# An antibody Fv against the molybdopterin synthase sulfur carrier subunit

Target, from a Planctomycetota bacterium: MKVKIRYCGQLKQAAGCPVEEVEPDSGLSAQELIASVAASHGEPLSGYLLDASGGLRATVLAFVNEEQVDWETAKPLGDGDELVFMSAIAGG

Starting design: VH: EVQLVQSGAEVKKPGSSVKVSCKASGYTSGYYEIHWVRQAPGQSLEWIGYILMNLGITDYNQKFKNRATLTVDNPTNTAYMELSSLRSEDTAFYYCVNNLDDHSYWGQGTLVTVSS VL: DIQLTQSPSTLSASVGDRVTITCRASESVSIYGVDLLTWFQQKPGKAPKLLMYAASNLASGVPSRFSGSGSGTEFTLTISSLQPDDFATYYCQQAVDDPWSFGQGTKVEVK

This is the structural model for those sequences.
């Protein structure tokens, strides 16, 4: 399964790229996917994207296929999905 | 509690430089950005740029890219904004700003006056 | 660059009035259906204070008499019943595109 992840604004700088593709196993939750991606990037991205509990920082918005999602209840991603992160206040 | 405390007012001559400090405290992580915004007296706000604190990575408003330098001293959690080749139009209050969750934290402002 | 134009530039009002301030963007400030338009309040001699983000979300501690609406390029800030504490200058701001830009401000003053 292929998923595209896009980072906006300062998150793009923290990730070191505007977009990346990942190939997660099917059935992986969106939260598990992002935890894995943040772990592979390391401290810069994980620090700007996630809070201490591993959830998204409160000002970080998540979108799947151009629709905003509630991150805590987001469905597992499917093949070809695009996940977008941006900041609600600082913008994108 | 999050707090941003800026250095005091400065009076500068045209052609010189100014460096404004912004000391951050109350943050539980070193992974946040500091924006710099200025406001000429009686005017609107103008964005200068930001710096990612622990990384020192910057992005600038193109208008200031050749004159502004944003830096950080991580051991002291202090961000700096330096503006060179000052002219009278640079007279303004300079603010450091952090947006965290549903809050916007602003320093108290630093008045920089450029006059001969 | 995205330019923001507010109207009116100055507004005279009395306590209890319903006040509406508009902000027009030269380009859409919407990304994926979210309008990245922020409102600030500023009193003389003080730094701006966040009122609203994402067009319609109240910031922490902001009274419910403040509300925001609009989408795309046209936005409004409404004060349903003006209070003495609300005499101030209001700015809209976008951060969709670099550079950040702010409206020129709307001063709400006592009639």
């Amino acid at each position: 399964m292929k998923v595209k992840i896009r980072y906006c604004g300062q998150l793009k700088q923290a990730a070191g790229c505007p977009v990346e593709e990942v190939e997660p196993d099917s059935g992986l939750s969106a939260q598990e996917l992002i935890a894995s991606v943040a772990a592979s990037h390391g401290e810069p991205l994980s620090g700007y994207l996630l809070d201490a509990s591993g959830g998204l920082r409160a000002t970080v918005l998540a979108f799947v296929n151009e629709e905003q999602v509630d991150w805590e209840t987001a469905k597992p991603l499917g093949d070809g999905d695009e996940l977008v992160f941006m900041s609600a206040i600082a913008g994108g | 509690e999050v707090q941003l405390v800026q250095s005091g007012a400065e009076v500068k001559k045209p052609g010189s430089s100014v460096k404004v400090s912004c000391k951050a405290s109350g943050y539980t992580s070193g992974y946040y950005e500091i924006h710099w915004v200025r406001q000429a007296p009686g005017q609107s706000l103008e964005w200068i740029g930001y710096i990612l604190m622990n990384l020192g990575i910057t992005d600038y408003n193109q208008k200031f890219k050749n004159r502004a330098t944003l830096t950080v001293d991580n051991p002291t959690n202090t961000a700096y904004m330096e503006l060179s080749s000052l002219r009278s139009e640079d007279t303004a209050f300079y603010y450091c700003v952090n947006n965290l969750d549903d809050h916007s934290y602003w320093g108290q402002g630093t008045l920089v006056t450029v006059s001969s | 660059d995205i330019q923001l134009t507010q109207s009116p530039s100055t507004l005279s009002a009395s306590v209890g009035d319903r006040v509406t301030i508009t902000c027009r963007a030269s380009e859409s400030v919407s990304i994926y259906g979210v309008d990245l338009l922020t409102w600030f309040q500023q009193k003389p001699g003080k730094a701006p204070k966040l009122l609203m983000y994402a067009a319609s979300n109240l910031a922490s501690g902001v009274p419910s008499r403040f509300s925001g609406s609009g989408s795309g390029t046209e936005f409004t800030l409404t004060i349903s019943s003006l209070q003495p504490d609300d005499f101030a200058t209001y700015y809209c701001q976008q951060a969709v595109d670099d550079p950040w830009s702010f409206g020129q401000g709307t001063k709400v003053e006592v009639k």

The starting Fv meets the target's helical residues Gln10, Pro44 and Tyr48, a strand surface around Phe63 and Met86, and the C-terminal tail from Ala88 to Gly92. Binder residues are marked VH or VL, and unmarked residues belong to the target. Numbering is sequential along each chain.

All structures and binding changes here are computed, not measured. Each mutant is compared with its parent, the best design so far.

## The tail and its neighbours

Q: Does VL I31W strengthen or weaken the complex?

A: It is predicted to weaken it. VL Ile31, in CDR-L1, rests against Met86. With tryptophan there is no reliable pose, so the reason is uncertain, though the large ring may not fit.

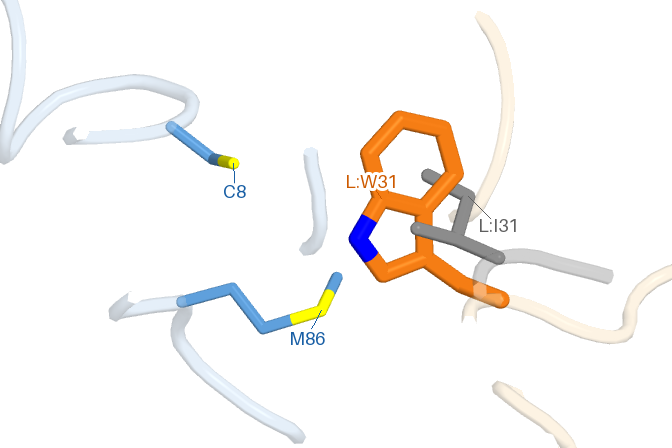
VL I31W near Cys8 and Met86, with the old side chain gray, the new one orange and target residues blue. Throughout, dashed lines are the polar contacts of just the one model drawn; the text counts only contacts that most of the models share.

Q: How would you describe the impact of VL D98W on predicted binding?

A: Positive, most likely. VL Asp98, in CDR-L3, has no lasting contact with the target. Tryptophan lies against Gly9, Ala90, Gly91 and Gly92 and hydrogen-bonds to the Ala90 backbone. Such small residues leave backbone exposed, which plausibly suits a flat ring with an NH donor. This mutant becomes the parent.

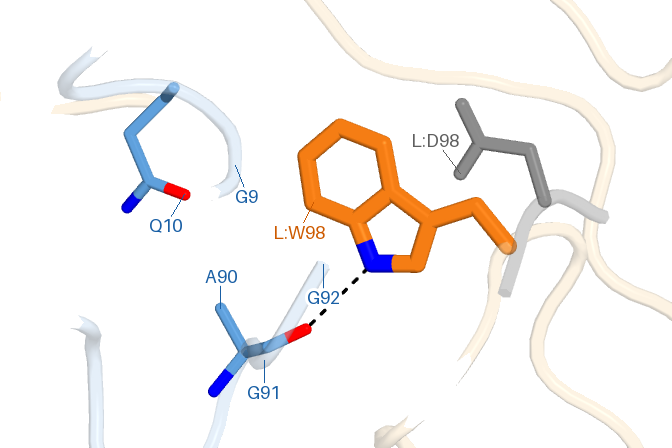
VL D98W with Gly9, Gln10 and Ala90 to Gly92.

Q: Does the VH E33L mutant bind more tightly than the parent?

A: No, predicted binding is essentially unchanged. In this parent, VH Glu33 of CDR-H1 only grazes Gln10, Tyr48 and Ala90. Leucine packs against Gln10 and makes a backbone hydrogen bond to Tyr48, but VH Tyr31 loses its hydrogen bond to Glu43 and some packing. Gains and losses may cancel, and the parent stays.

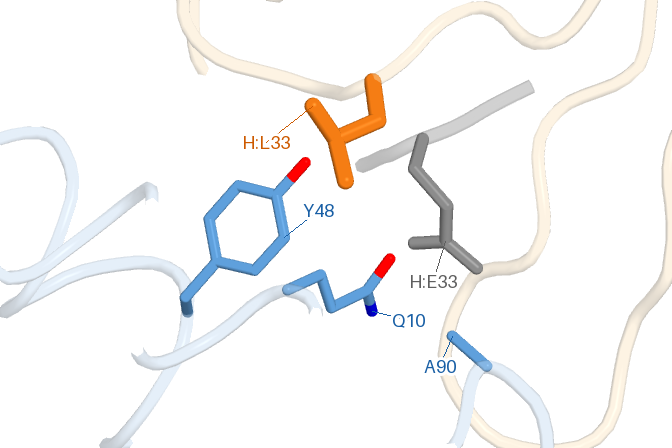
VH E33L with Gln10, Tyr48 and Ala90.

## Around Ala58 and Ile89

Q: Would the VH D59S, VH D101T double mutant bind less well than the parent?

A: Yes, less well, by prediction. VH position 59, in CDR-H2, hardly reaches Gln13 with either residue. In CDR-H3, VH Asp101 packs against Ala58, whereas threonine hydrogen-bonds to that backbone and touches Ala88. Meanwhile VL Tyr53 leaves Ile89 and VL Trp98 loses its bond to Ala90. A looser hold on the tail may be the cost, but neither mutation can be singled out.

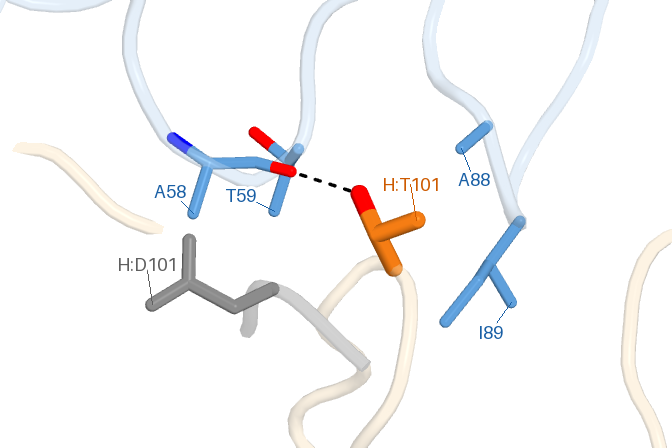
VH D101T with Ala58, Thr59, Ala88 and Ile89, the old binder laid onto the new pose.

Q: What does VL Y53Q do to binding?

A: It weakens predicted binding. Framework residue VL Tyr53 packs against Ile89. Glutamine keeps that contact, but a flexible amide probably covers the hydrophobic side chain less well than a ring. VL Trp98 also loses its contact with Gly9 and its bond to Ala90.

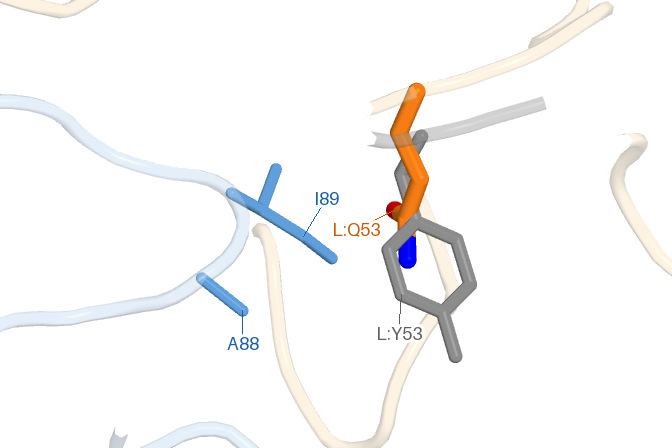
VL Y53Q with Ala88 and Ile89.

Q: Is complex formation favoured or disfavoured by VL A95R?

A: Disfavoured, in the model. VL Ala95, in CDR-L3, forms a backbone-to-backbone hydrogen bond with the terminal Gly92. The arginine mutant finds no dependable pose. A long, charged side chain may be hard to accommodate so close to the tail.

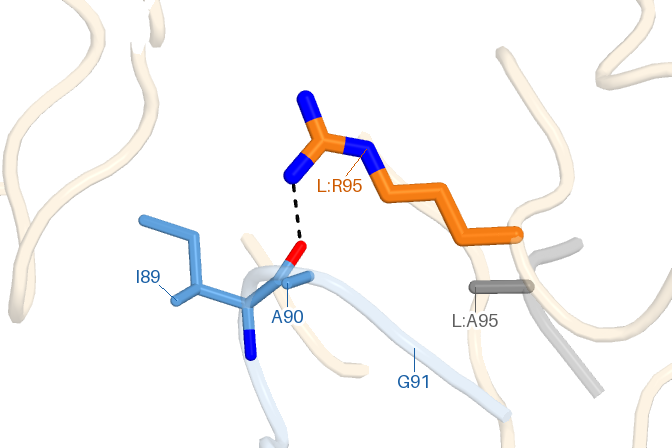
VL A95R with Ile89, Ala90 and Gly91.

## CDR-H1 and the loops flanking the tail

Q: Does VH Y31D strengthen or weaken the complex?

A: It is predicted to do neither. VH Tyr31 hydrogen-bonds to Glu43 and packs along Glu43, Pro44, Gly47 and Tyr48. Aspartate keeps only Pro44. New contacts elsewhere, including a salt bridge from VH Asp101 to Arg57, may compensate. The parent is retained.

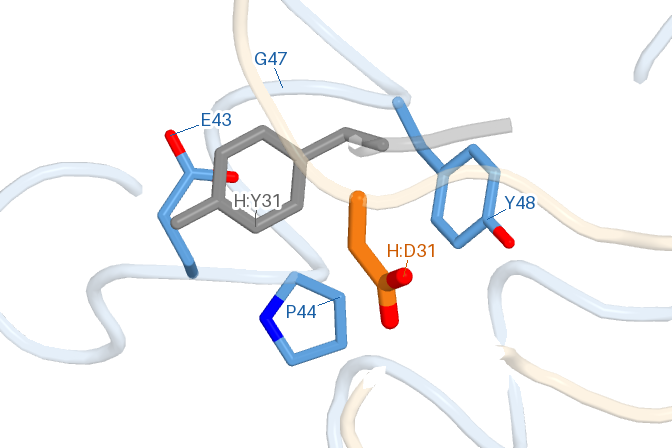
VH Y31D with Glu43, Pro44, Gly47 and Tyr48.

Q: How would you describe the combined impact of VH E33M and VL L36Y on predicted binding?

A: Strongly negative, most likely. VH Glu33 is only loosely engaged, while VL Leu36, in CDR-L1, sits against Ala88. The double mutant has no reliable pose. Tyrosine could crowd the tail, but this pair alone cannot show which mutation is responsible.

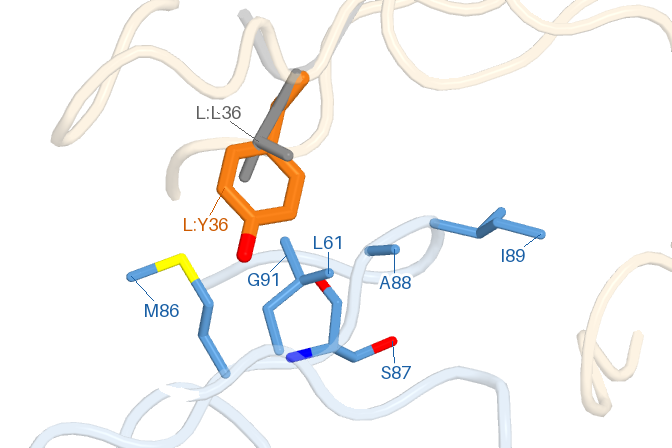
VL L36Y with Leu61, Met86 to Ile89 and Gly91, the mutant laid onto the earlier design's pose.

Q: Does the VH L100F, VL A95G double mutant bind more tightly than the parent?

A: No, predicted binding is weaker. VH Leu100, in CDR-H3, just brushes Arg57, and VL Ala95 bonds to Gly92. Again no convincing pose emerges. Phenylalanine adds bulk and glycine adds flexibility, and either could unsettle the fit.

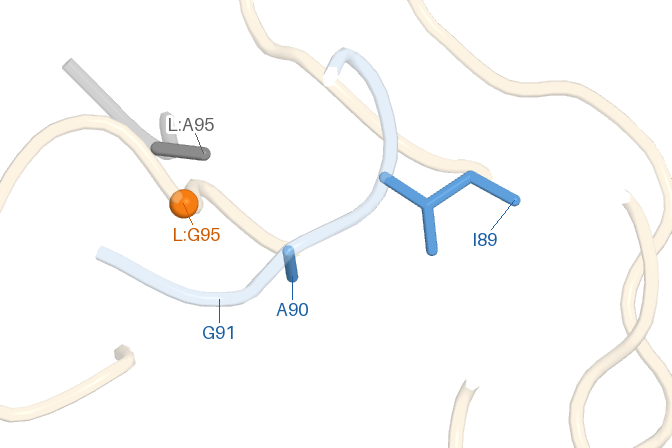
VL A95G with Ile89, Ala90 and Gly91.

Q: Would VH E33M alone bind less well than the parent?

A: No, it is expected to bind about as well. Methionine reaches Gln10, Gln13 and Tyr48, with a backbone hydrogen bond to Tyr48, while VH Tyr31 gives up the same contacts as in the leucine mutant. The parent stays. Since methionine is tolerated, VL L36Y is the likely source of the earlier large drop.

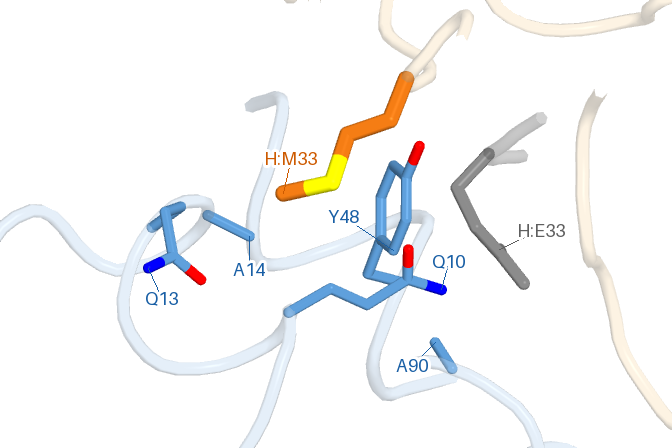
VH E33M with Gln10, Gln13, Ala14, Tyr48 and Ala90.

Q: What does VH E33F do to binding?

A: It strengthens predicted binding. Where glutamate barely engages, phenylalanine packs against Gln10, Gln13, Ala14 and Tyr48 and makes the backbone bond to Tyr48. VH His35 gains a hydrogen bond to Gln10, although VH Tyr31 again loses contacts. Leucine and methionine bring no net gain, so the benefit probably comes from a broad, rigid ring rather than simply from removing the charge. This is the new parent.

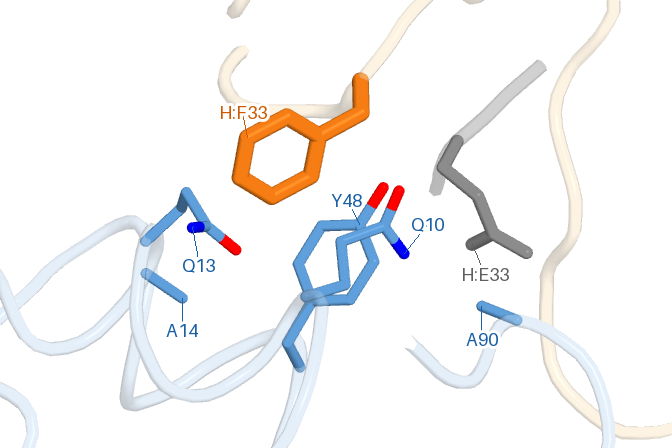
VH E33F with Gln10, Gln13, Ala14, Tyr48 and Ala90.

Q: Is complex formation favoured or disfavoured by VH S29L together with VH N99V?

A: Favoured, in the model. In CDR-H1, VH Ser29 scarcely touches Glu43, whereas leucine packs against Gly47 and Tyr48. In CDR-H3, valine keeps the Ile89 contact of VH Asn99, now with a nonpolar side chain. VH Gly30 and VH Asp101 gain hydrogen bonds to Glu43 and Ala58, respectively. Either hydrophobic substitution could explain the gain, and both pass into the new parent.

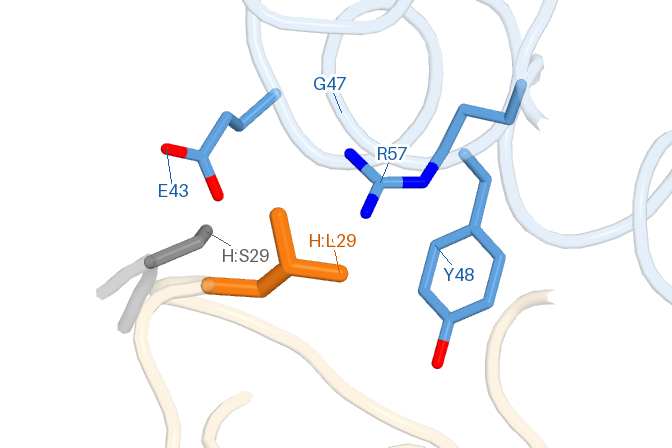
VH S29L with Glu43, Gly47, Tyr48 and Arg57.

## Gln13, Ile89 and the Tyr48–Arg57 patch

Q: Does VH I57V strengthen or weaken the complex?

A: It is predicted to do neither. Both side chains at this CDR-H2 position only graze Gln13, so removing a methyl group appears to matter little. The parent keeps isoleucine.

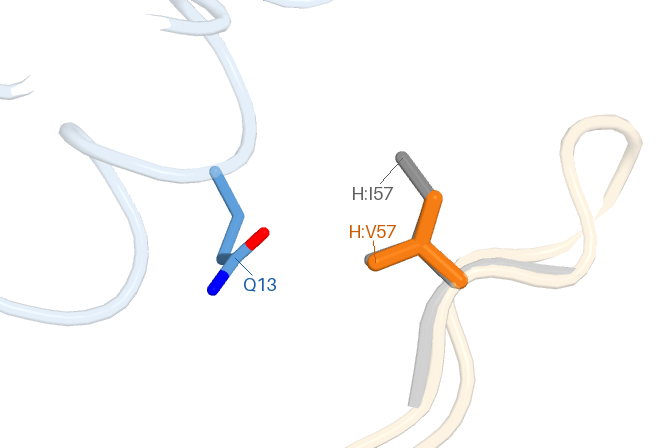
VH I57V with Gln13.

Q: How would you describe the impact of VH Y50S on predicted binding?

A: Negative, most likely. VH Tyr50, in CDR-H2, packs against Gln13, and serine seems too short to maintain any contact. VH Leu29 also comes away from Gly47 and Tyr48, and VH Gly30 loses its bond to Glu43, suggesting a wider shift.

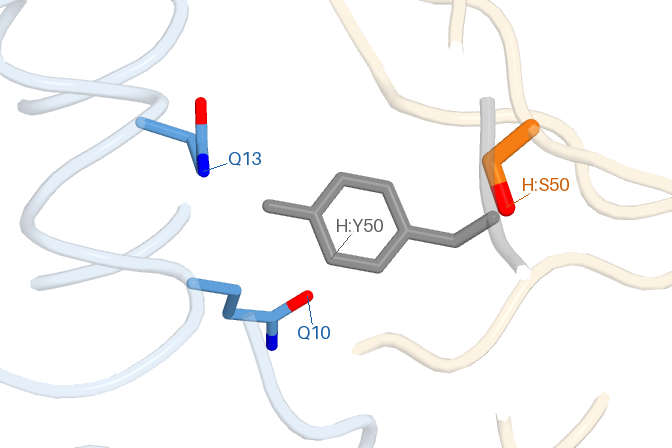
VH Y50S with Gln10 and Gln13.

Q: Does the VL Y53S mutant bind more tightly than the parent?

A: No, predicted binding is far weaker. VL Tyr53 now covers both Thr59 and Ile89, and serine touches only Ile89. VH Asp101 loses its packing against Ala58, and VL Leu36 leaves Gly91. Together with the glutamine result, this suggests that Ile89 needs a broad ring beside it, not merely a contact.

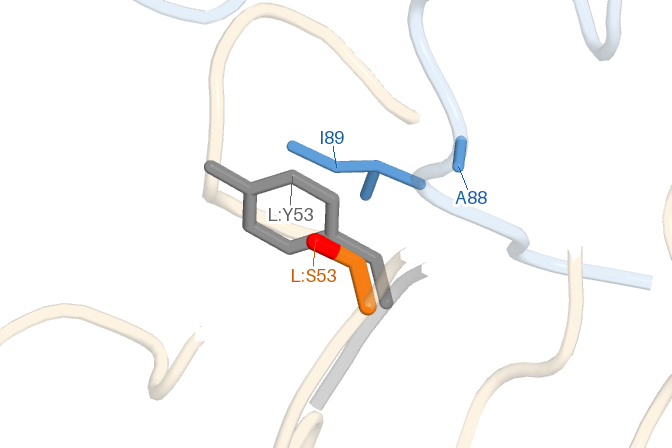
VL Y53S with Ala88 and Ile89, the old binder laid onto the new pose.

Q: Would the VH Y32T mutant bind less well than the parent?

A: Yes, less well, by prediction. Both residues barely reach Tyr48, so direct contacts do not explain it. The bond from VH Gly30 to Glu43 disappears, as does the contact of VL Leu36 with Gly91. The tyrosine may help hold CDR-H1 in shape.

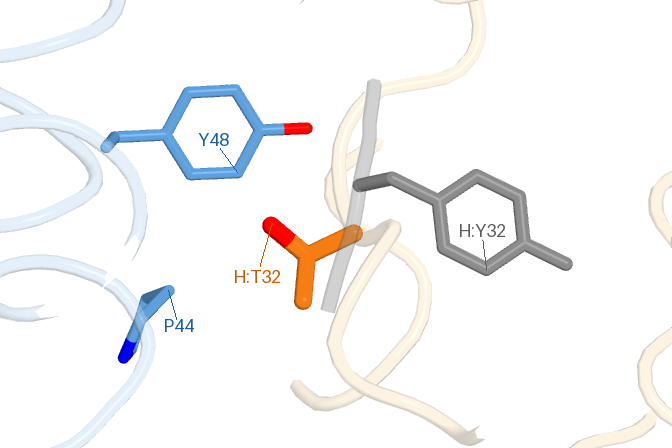
VH Y32T with Pro44 and Tyr48.

Q: What does VH Y50R do to binding?

A: It weakens predicted binding. Arginine only skims Gln10 and Gln13 instead of packing against Gln13 as tyrosine does, and VL Leu50 loses contact with Ile89. Since short serine and long arginine both fall behind, the ring's shape probably matters more than reach.

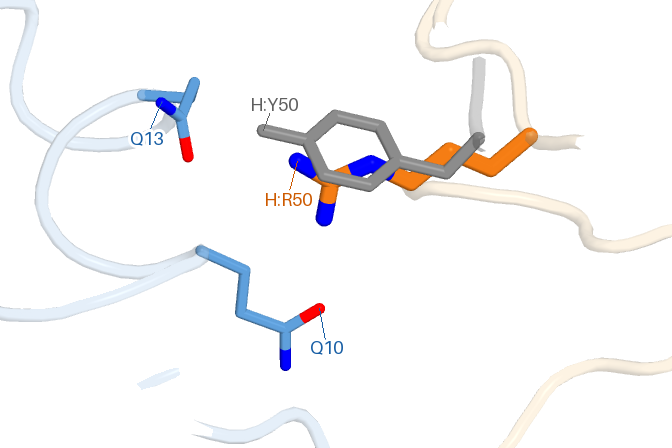
VH Y50R with Gln10 and Gln13.

Q: Is complex formation favoured or disfavoured by VH L100V?

A: Disfavoured, in the model. In this parent, VH Leu100 packs against Arg57, which the shorter valine hardly reaches. Neighbouring VH Asp101 loses its hydrogen bond to the Ala58 backbone, and VL Leu50 leaves Ile89. Leucine's length may help seat CDR-H3.

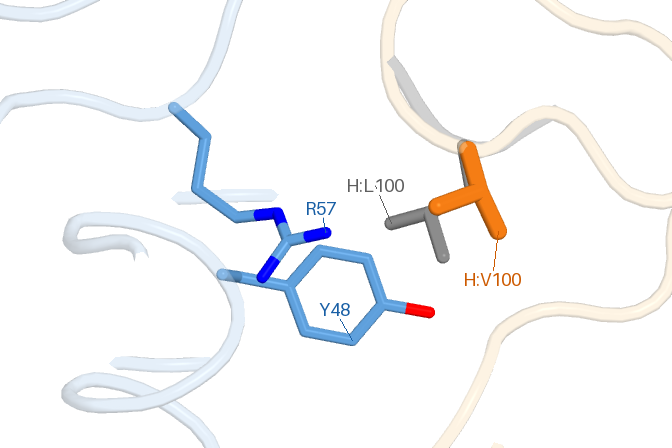
VH L100V with Tyr48 and Arg57.

## The whole interface

The best design carries VL D98W and VH S29L, E33F and N99V. It has a confidently modelled interface and is predicted to bind far better than the starting Fv.

Final design: VH: EVQLVQSGAEVKKPGSSVKVSCKASGYTLGYYFIHWVRQAPGQSLEWIGYILMNLGITDYNQKFKNRATLTVDNPTNTAYMELSSLRSEDTAFYYCVNVLDDHSYWGQGTLVTVSS VL: DIQLTQSPSTLSASVGDRVTITCRASESVSIYGVDLLTWFQQKPGKAPKLLMYAASNLASGVPSRFSGSGSGTEFTLTISSLQPDDFATYYCQQAVDWPWSFGQGTKVEVK

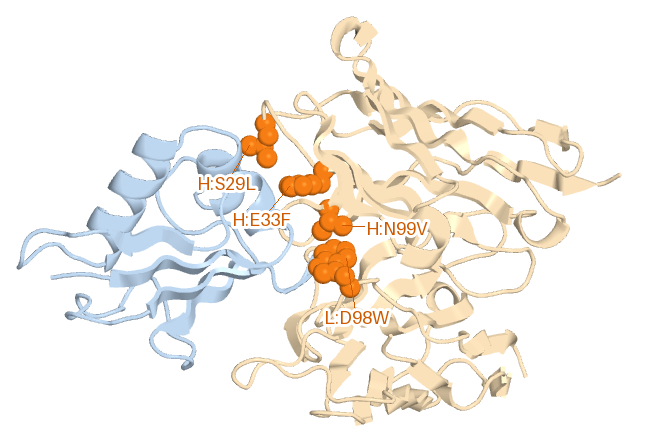
The final complex, with the target pale blue, the binder pale orange and side chains that differ from the start as orange spheres.

Along the target's tail, the predictions favour tyrosine at VL 53 over Ile89, alanine at VL 95 beside Gly92, and leucine at VL 36. They also favour tryptophan at VL 98, although its tail contacts are not steady in the final model, where VL Trp100 bonds to Ala90. On the strand surface, VL Ile31, Tyr32 and Val34 supply hydrophobic packing around Phe63 and Met86.

On the helices, the predictions favour aromatic rings at VH 33 and VH 50, facing Gln10 and Gln13, with VH Tyr32 in support. VH Leu29 against Tyr48 and VH Val99 against Ile89 are favoured as a pair. At Arg57, VH Leu100 provides packing and VH Asp101 a salt bridge. VH 31 and VH 57 tolerate the substitutions tried.

The predictions argue against extra bulk at VL 31, VL 95 and probably VL 36, against shortening VH Leu100, and against replacing the rings at VH 32, VH 50 or VL 53 with nonaromatic polar side chains.